User: A tryptophan sits among leucines and arginines on a patch of helices and loops in the 2-oxoglutarate-dependent ethylene/succinate-forming enzyme. What makes a 68-residue minibinder suit this site?

The target sequence is: MHKIVPIVDISRYLDGSDPMGVVLELRHAATSVGFFQVVGHGVPHELIDSTRQVARHFFARPQDQKSVSGCLSLGEASNWRGYEHFASDNKEAFEIGLKTQGRVDAAGRPLLLHGDNLWPPGDPDFRHTVTAYHTATTNFARQLLGAMAWALGLDARYFEAKVIEPLAHLRLWKYPPHTELAPHKDHGFLTVLLQDECHGGLQVLRRVQPKAVPVQKQSVVEDRSALNGDLESREIAEEIALASTLSQNQSESIWLDVPVIPHAFVINVGRLFEIFCREIFPATIHRVRYTPYKTAKPETSQPRISLALFFAPDWDVTVVPPSALRAPGVGQVRSVQSGPHILFGYRWQQYVNSGEIPDVAAAKRRALEDIAVLANHDP

The starting binder is: MTLYELIEEKLTPEQRKEFYRLMRQGYNDFMAEVAEKTGEEDKPFTIEEWEEFMERMRELFREFKKER

This is the structural model for those sequences.
Amino acid sequence: MHKIVPIVDISRYLDGSDPMGVVLELRHAATSVGFFQVVGHGVPHELIDSTRQVARHFFARPQDQKSVSGCLSLGEASNWRGYEHFASDNKEAFEIGLKTQGRVDAAGRPLLLHGDNLWPPGDPDFRHTVTAYHTATTNFARQLLGAMAWALGLDARYFEAKVIEPLAHLRLWKYPPHTELAPHKDHGFLTVLLQDECHGGLQVLRRVQPKAVPVQKQSVVEDRSALNGDLESREIAEEIALASTLSQNQSESIWLDVPVIPHAFVINVGRLFEIFCREIFPATIHRVRYTPYKTAKPETSQPRISLALFFAPDWDVTVVPPSALRAPGVGQVRSVQSGPHILFGYRWQQYVNSGEIPDVAAAKRRALEDIAVLANHDP
Amino acid sequence: MTLYELIEEKLTPEQRKEFYRLMRQGYNDFMAEVAEKTGEEDKPFTIEEWEEFMERMRELFREFKKER
Repeated sequence: MHKIVPIVDISRYLDGSDPMGVVLELRHAATSVGFFQVVGHGVPHELIDSTRQVARHFFARPQDQKSVSGCLSLGEASNWRGYEHFASDNKEAFEIGLKTQGRVDAAGRPLLLHGDNLWPPGDPDFRHTVTAYHTATTNFARQLLGAMAWALGLDARYFEAKVIEPLAHLRLWKYPPHTELAPHKDHGFLTVLLQDECHGGLQVLRRVQPKAVPVQKQSVVEDRSALNGDLESREIAEEIALASTLSQNQSESIWLDVPVIPHAFVINVGRLFEIFCREIFPATIHRVRYTPYKTAKPETSQPRISLALFFAPDWDVTVVPPSALRAPGVGQVRSVQSGPHILFGYRWQQYVNSGEIPDVAAAKRRALEDIAVLANHDP
Repeated sequence: MTLYELIEEKLTPEQRKEFYRLMRQGYNDFMAEVAEKTGEEDKPFTIEEWEEFMERMRELFREFKKER
């Protein structure tokens, strides 16, 4: 029997009429498929529509009007904010984060991933609309995280002090009609995705089996690997290969489609949250594939727009399973700092997307080396 | 182990449905009790109230499991 991607109406949590009922639905969705769609989230439909429209208008500009000084992303130098064009597959992105001031590292240098956004000059409607959407979805992500904490058996306010200035990065995407994305896991806590209205190419890997480990064993201790990125890449490949083997025996696709539901957000957990919760909520492998029959409308010749909020705890937060989530007698647990973990994701993706290091495993190894050198420069 | 992990590992799917139904009712009953004591409705639990609710749910699980 095929699993379907669950749909959760969160309004009953937000208005207090049945919050425990919603929490139980969220737990089921996050432990079974690991992806779900949320309706009743309270982000105004008009804001969603306006944001898609201003994104479409921005991306429709001539290339030289998008690549202007003060709007063009300078990678790390602009904290990956601003406009980027990806020559290899011709997709385009525009990114913002929270505007933060005065954040510095131990050496007094501006803290990475923090600071001002880059905006297209002369377009106050774009700036105001995208900012409003970013604020609304960041606030929704905080509320959803509270419900998901409850779904883990933690107090709903568990994360409040950990998401004061979250790494909340909104990326507006323009895809050519046939653009595909390779299988991957997200890196942070939550992804809040608005899909294009006409494109239904998002697919999630069917889970072979839920993994529940009631007692931690030495074999799950992460400190045996200096290269977490290499382990994750092998785990992704192995998980897909296993699912493919089982699918041959059952004549079923290993991929579930995520249907387009107007104004719904597609939600998934990233690797950082998976670590926090001891994989109770898995970071499900997903991809984007082109399927011609799902885009037969005349609008399919238009650029496809999606809006993704990537949400993670504040830079300084140490992510470690709390005692309530640890198995009795386990002395050693995986611990990760939020900021460096998110930065690792930005670096390896930049290596792959620029074509400098197109091999994902190699890009991840280089990114780990970059992060390790950065930490070691603090003597 | 978390209470949810115990529920999911120790109970059959049918038992889990029944326990979650009881847990949802237990939440509603506890919220009504808190509202009566404080005179305030729909207020988030204090840490102490949350801890009490969760302890009640762990006790409910122990009783549920013992009877089955």

Advisor: Comparing each variant with the best design so far offers clues. All outcomes are predictions drawn from modelled complexes of the two proteins, and nothing is measured.

User: What does p.Met1Leu/p.Glu5Trp do to the binder?

Advisor: It scores below the starting design, which stays. Neither binds in a reliably modelled position, so contacts cannot explain the difference.

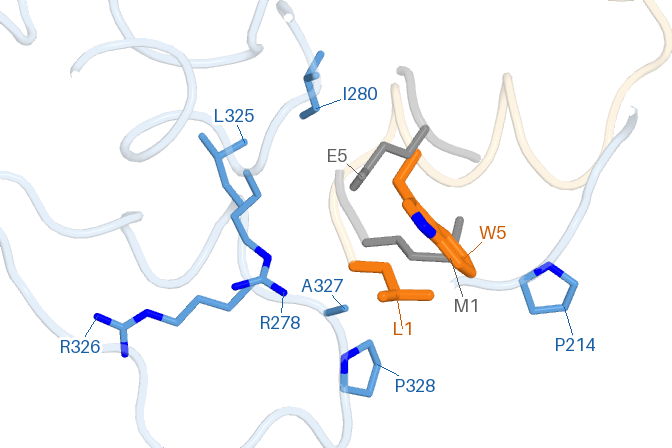
p.Met1Leu/p.Glu5Trp near target Ile280 and Leu325, with old side chains gray, new ones orange and target residues blue. These views use one predicted model apiece and draw its polar contacts as dashes; the description keeps to bonds found in a majority of the models.

User: And p.Tyr4Phe/p.Tyr27His?

Advisor: The modelled interface improves, and both edits carry forward. A credible binding mode emerges: in the binder's first helix, Phe4 nestles against target Leu24, Arg27, Ala151 and Gly153, while His27 in the second meets target Pro19, Met20 and Trp150. Shedding tyrosine's hydroxyl may suit Phe4's largely nonpolar surroundings, but either edit could be responsible.

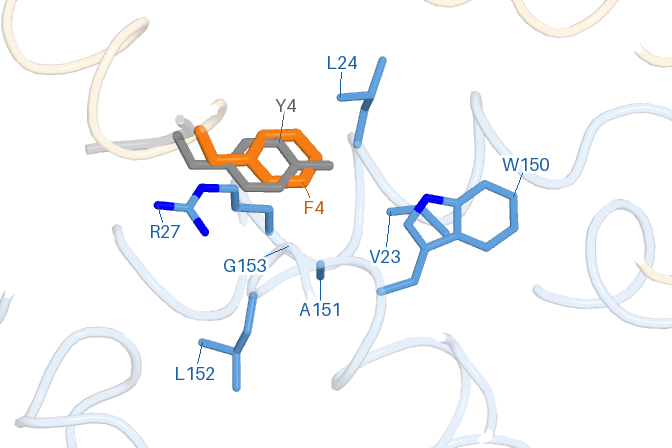
p.Tyr4Phe beside target Leu24, Arg27, Ala151 and Gly153.

User: What about p.Ile47Gln/p.Trp50Arg, in the third helix?

Advisor: Predicted affinity falls sharply, and the binder's placement becomes uncertain. Before the edits, binder Ile47 grazes target Asp155 and Arg157, and Trp50 lies against target Trp150, Leu154 and Asp155. A positive charge near Arg157 may be unwelcome, though the edits are not separated.

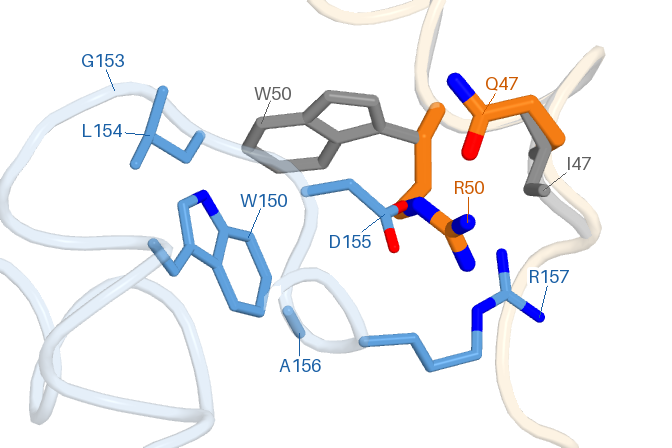
p.Ile47Gln/p.Trp50Arg overlaid on the earlier pose, near target Trp150, Asp155 and Arg157.

User: How does p.Glu9Arg/p.Arg24Lys fare?

Advisor: It is predicted to be severely damaging, leaving no dependable docking. Binder Glu9 has no lasting target contact, but Arg24 touches target Gly21 and forms a salt bridge with Asp18, despite the like charge of target Arg12 nearby. Lysine may fail to reproduce arginine's reach and geometry, although the new charge at position 9 could also matter.

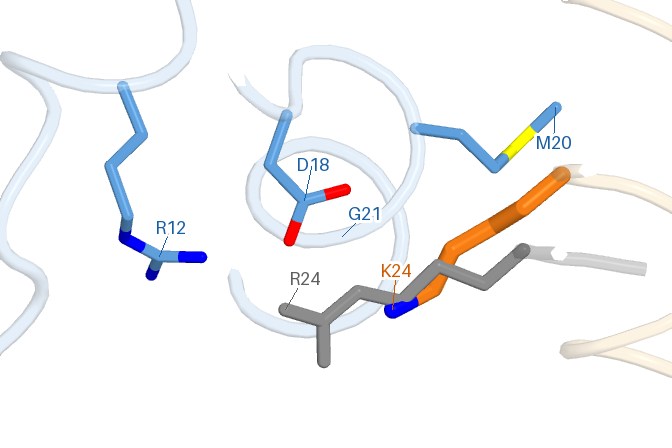
p.Arg24Lys near target Arg12, Asp18 and Gly21.

User: And p.Phe4Trp alone?

Advisor: It scores far below the best design so far, and the binding mode dissolves. The space that binder Phe4 occupies between target Leu24, Arg27, Ala151 and Gly153 probably cannot take a double ring.

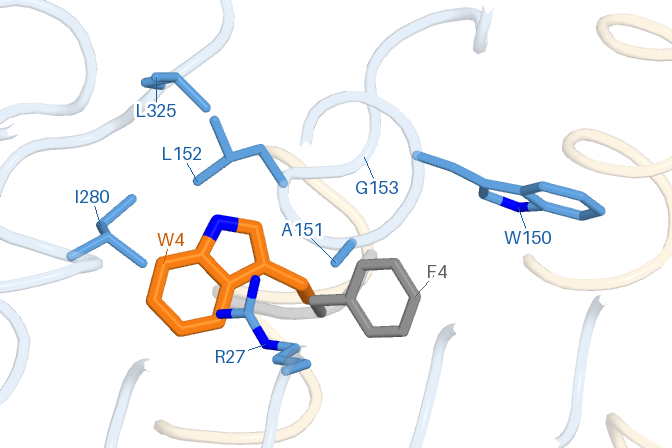
p.Phe4Trp overlaid on the earlier pose, near target Arg27, Ala151 and Gly153.

User: What happens with p.Glu8Ile/p.Trp50Asp?

Advisor: The modelled interface deteriorates badly, with no clear placement remaining. Isoleucine cannot keep binder Glu8's salt bridge to target Arg27, and aspartate replaces Trp50's ring with a negative charge near target Asp155. Either could hurt.

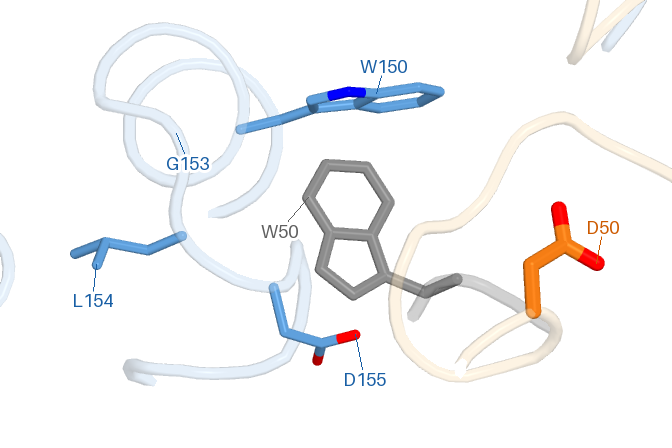
p.Trp50Asp overlaid on the earlier pose, near target Trp150, Leu154 and Asp155.

User: What about p.Glu8Tyr?

Advisor: This is computed to be strongly unfavorable, and the docking is again unresolved. As a lone edit, it suggests that binder Glu8's charge pairing with target Arg27 matters, which also fits the isoleucine variant.

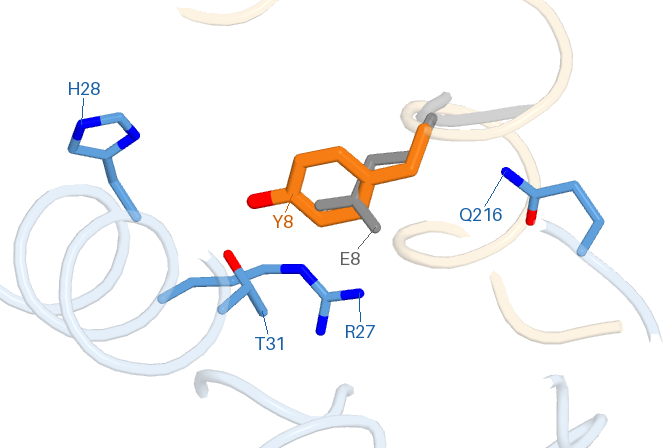
p.Glu8Tyr overlaid on the earlier pose, near target Arg27, His28 and Thr31.

User: And p.Thr2Ser/p.Asp42Asn, both in loops?

Advisor: Predicted affinity rises, so both are kept. Binder Ser2 retains threonine's backbone-to-backbone hydrogen bond with target Ala324 but gives up its packing against Gly153, Ala324 and Leu325. Binder Asn42 settles against target Gly16, whereas aspartate only brushes Asp15 and Gly16. Removing a negative charge near Asp15 may help, but neither edit is tested alone.

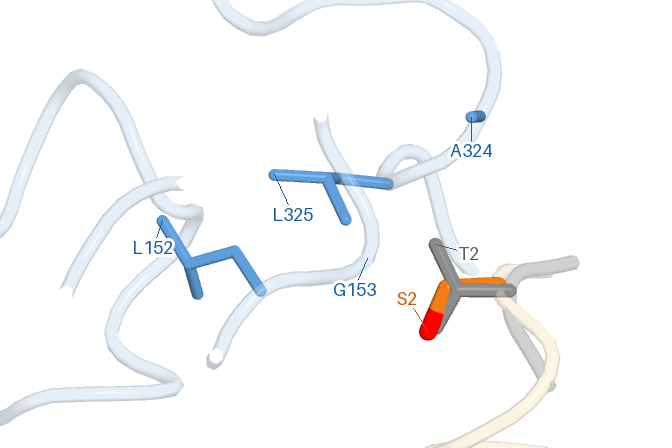
p.Thr2Ser beside target Gly153, Ala324 and Leu325.

User: How does p.Arg24Phe do?

Advisor: Predicted affinity falls steeply, and the binder has no trustworthy position. Phenylalanine cannot replace binder Arg24's salt bridge with target Asp18. Together with the lysine variant, this hints that arginine's shape matters as well as its charge.

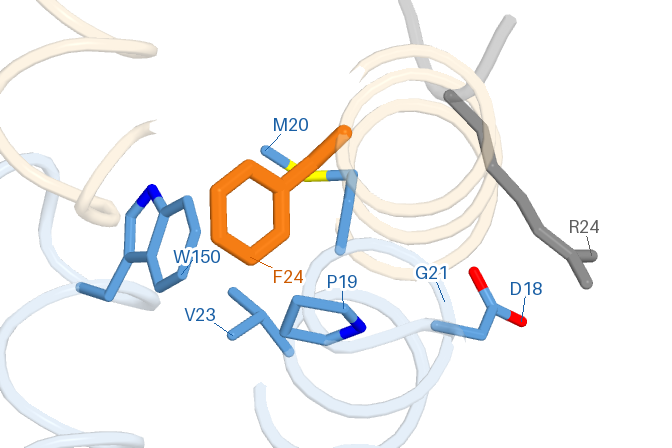
p.Arg24Phe overlaid on the earlier pose, near target Asp18, Met20 and Gly21.

User: What does p.Trp50Ser do?

Advisor: It is predicted to be advantageous and joins the best design so far. The binder trades Trp50's contacts with target Gly153, Leu154 and Asp155 for a hydrogen bond from Ser50 to target Arg157, and binder Met23 now reaches target Met20. The large ring is therefore dispensable. A small, neutral polar group may suit this mixed-charge edge better than arginine or aspartate, though those came with other edits.

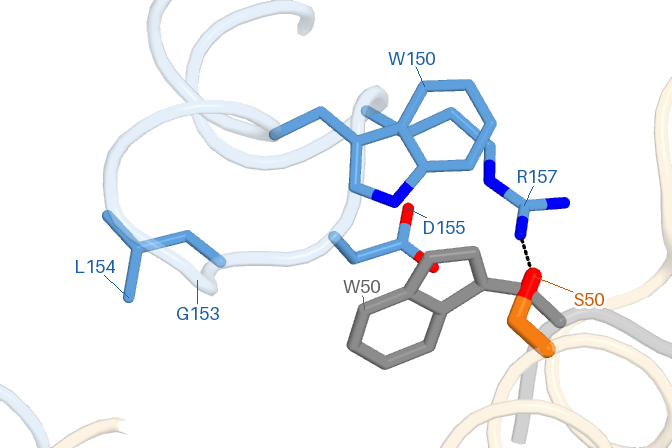
p.Trp50Ser near target Leu154, Asp155 and Arg157.

User: And p.Arg21Ala/p.Asn28Leu, in the second helix?

Advisor: The variant scores above the best design so far and replaces it. Binder position 21 has no persistent target contact either way. Leu28 rests against target Asp18, where asparagine only skims Ser17 and Asp18. That closer fit may help, as may the helix-forming tendency of both new residues.

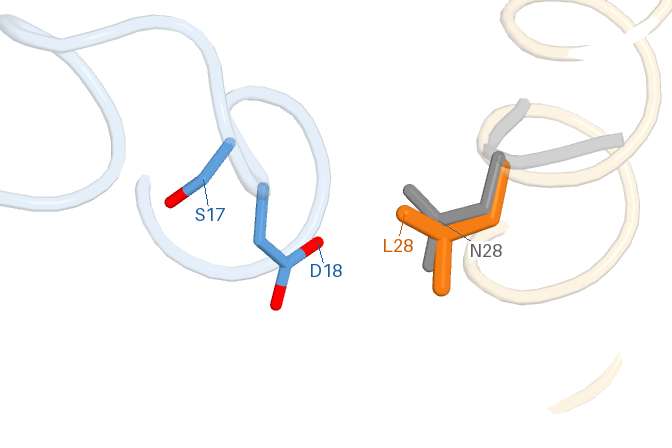
p.Asn28Leu beside target Ser17 and Asp18.

User: What about p.Pro13Glu/p.Met31Lys?

Advisor: The modelled interface deteriorates greatly. Binder position 13 makes no steady contact before or after, while Lys31 exchanges methionine's packing against target Pro19 for a hydrogen bond to the Gly16 backbone. Binder Ser2 loses its hydrogen bonds to target Leu152 and Ala324, and Arg24's packing moves from target Asp18 to Met20 and Leu24. Although binder Ser50 gains a hydrogen bond to target Asp155, the binder seems to shift into a poorer fit.

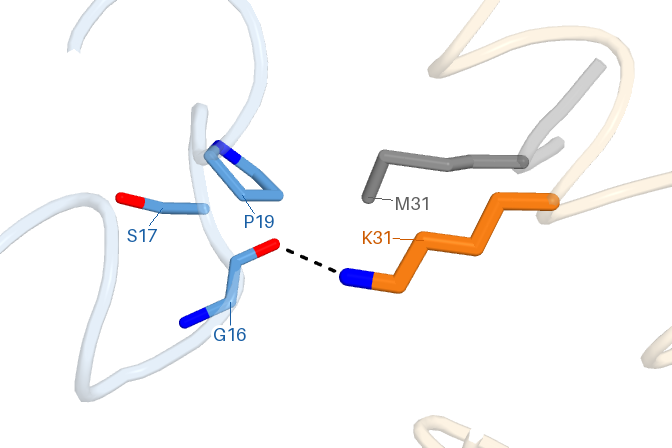
p.Met31Lys near target Gly16, Ser17 and Pro19.

User: How does p.Glu5Leu/p.Lys37Arg fare?

Advisor: It is computed to be unfavorable. Binder Leu5 keeps glutamate's contact with target Ile280 and adds Leu325, while position 37 stays without a regular partner. These contacts do not account for the decline.

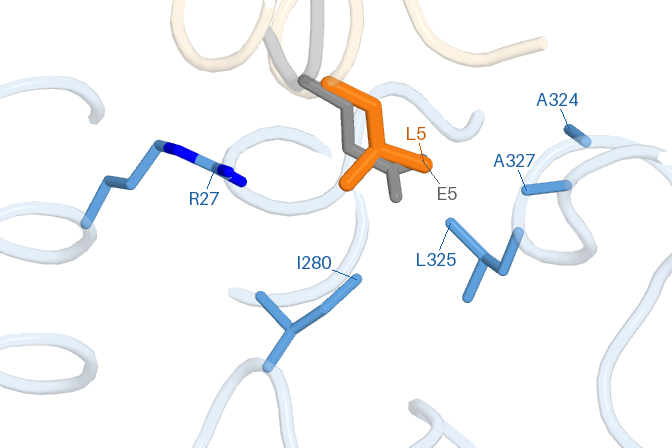
p.Glu5Leu near target Ile280 and Leu325.

User: And p.His27Met/p.Asn42Gln?

Advisor: Predicted affinity falls. Binder Met27 keeps histidine's contacts with target Met20 and Trp150 but misses Pro19, and Gln42 swaps packing against target Gly16 for a hydrogen bond to the Asp15 backbone. Binder Arg24 and Leu28 stop packing against target Asp18, and Ser2 loses its bond to Leu152. New contacts from binder Arg24 and Met31 apparently do not compensate, and either edit could drive the rearrangement.

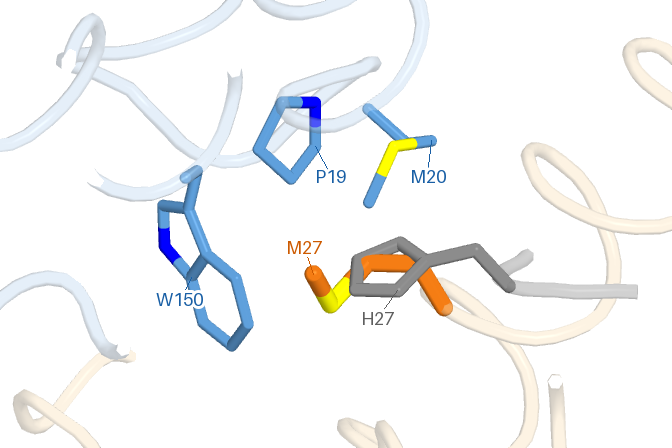
p.His27Met beside target Pro19, Met20 and Trp150.

User: What happens with p.Glu9Ala/p.Met31Lys?

Advisor: It is predicted to be heavily damaging. Binder position 9 has no stable contact either way, and Lys31 again leaves target Pro19 to bond with the Gly16 backbone. Binder Arg24 and Leu28 lose their packing against target Asp18, and Ser2 its bond to Leu152. Lysine 31 is the likely cause, since both variants carrying it suffer similarly, though it never appears alone.

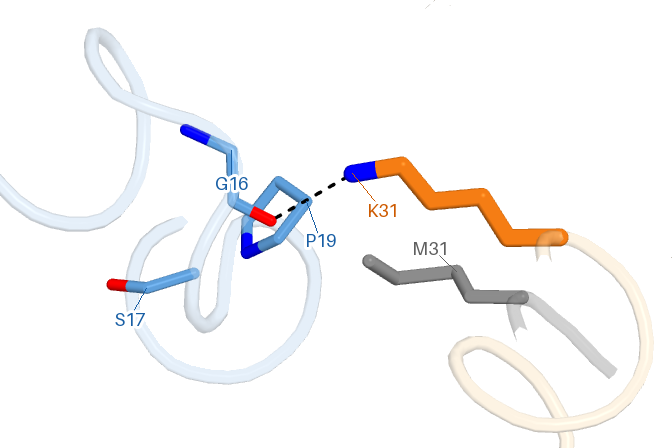
p.Met31Lys with target Gly16, Ser17 and Pro19.

User: And p.Glu5Leu/p.Glu51Gln?

Advisor: This is predicted to be tolerated, with essentially no change, and is not carried forward. Binder Leu5 touches target Val213 as well as Ile280, and position 51 has no consistent contact before or after. In neither pairing does leucine's extra nonpolar contact bring a net gain.

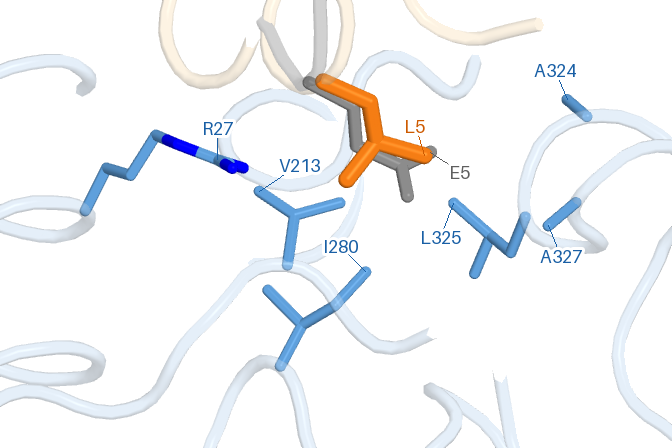
p.Glu5Leu near target Val213 and Ile280.

User: Which design comes out best overall?

Advisor: The one carrying p.Thr2Ser/p.Tyr4Phe/p.Arg21Ala/p.Tyr27His/p.Asn28Leu/p.Asp42Asn/p.Trp50Ser. It scores far above the start, with a confidently modelled interface.

Its sequence is: MSLFELIEEKLTPEQRKEFYALMRQGHLDFMAEVAEKTGEENKPFTIEESEEFMERMRELFREFKKER

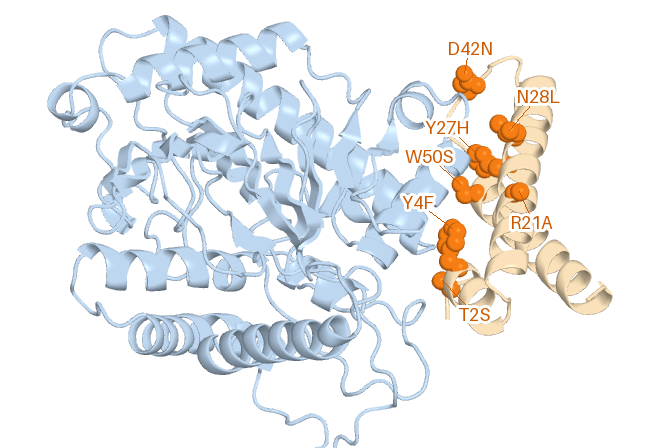
The whole final complex, with the target pale blue, the binder pale orange and side chains differing from the start as orange spheres.

User: So what does this target want from a binder?

Advisor: The predictions favor nonpolar packing held by two salt bridges, from binder Glu8 to target Arg27 and from binder Arg24 to target Asp18. Position 4 suits phenylalanine's single ring beside target Leu24 and Ala151. Binder His27 and Met31 cover target Pro19, with His27 also reaching Met20 and Trp150, while binder Tyr20, Leu28 and Phe53 meet target Leu24, Asp18 and Met20, respectively.

Around the rim, the models favor small, neutral polar residues: binder Ser2 by the backbone of target Leu152 and Ala324, Asn42 by Gly16, and Ser50 by Arg157, which also bonds to the backbone of binder Phe45.

The clearest things to avoid are tryptophan at binder position 4 and giving up either salt bridge. Paired edits also argue, less firmly, against lysine at 24 or 31, methionine at 27, glutamine at 42 and a charge at 50.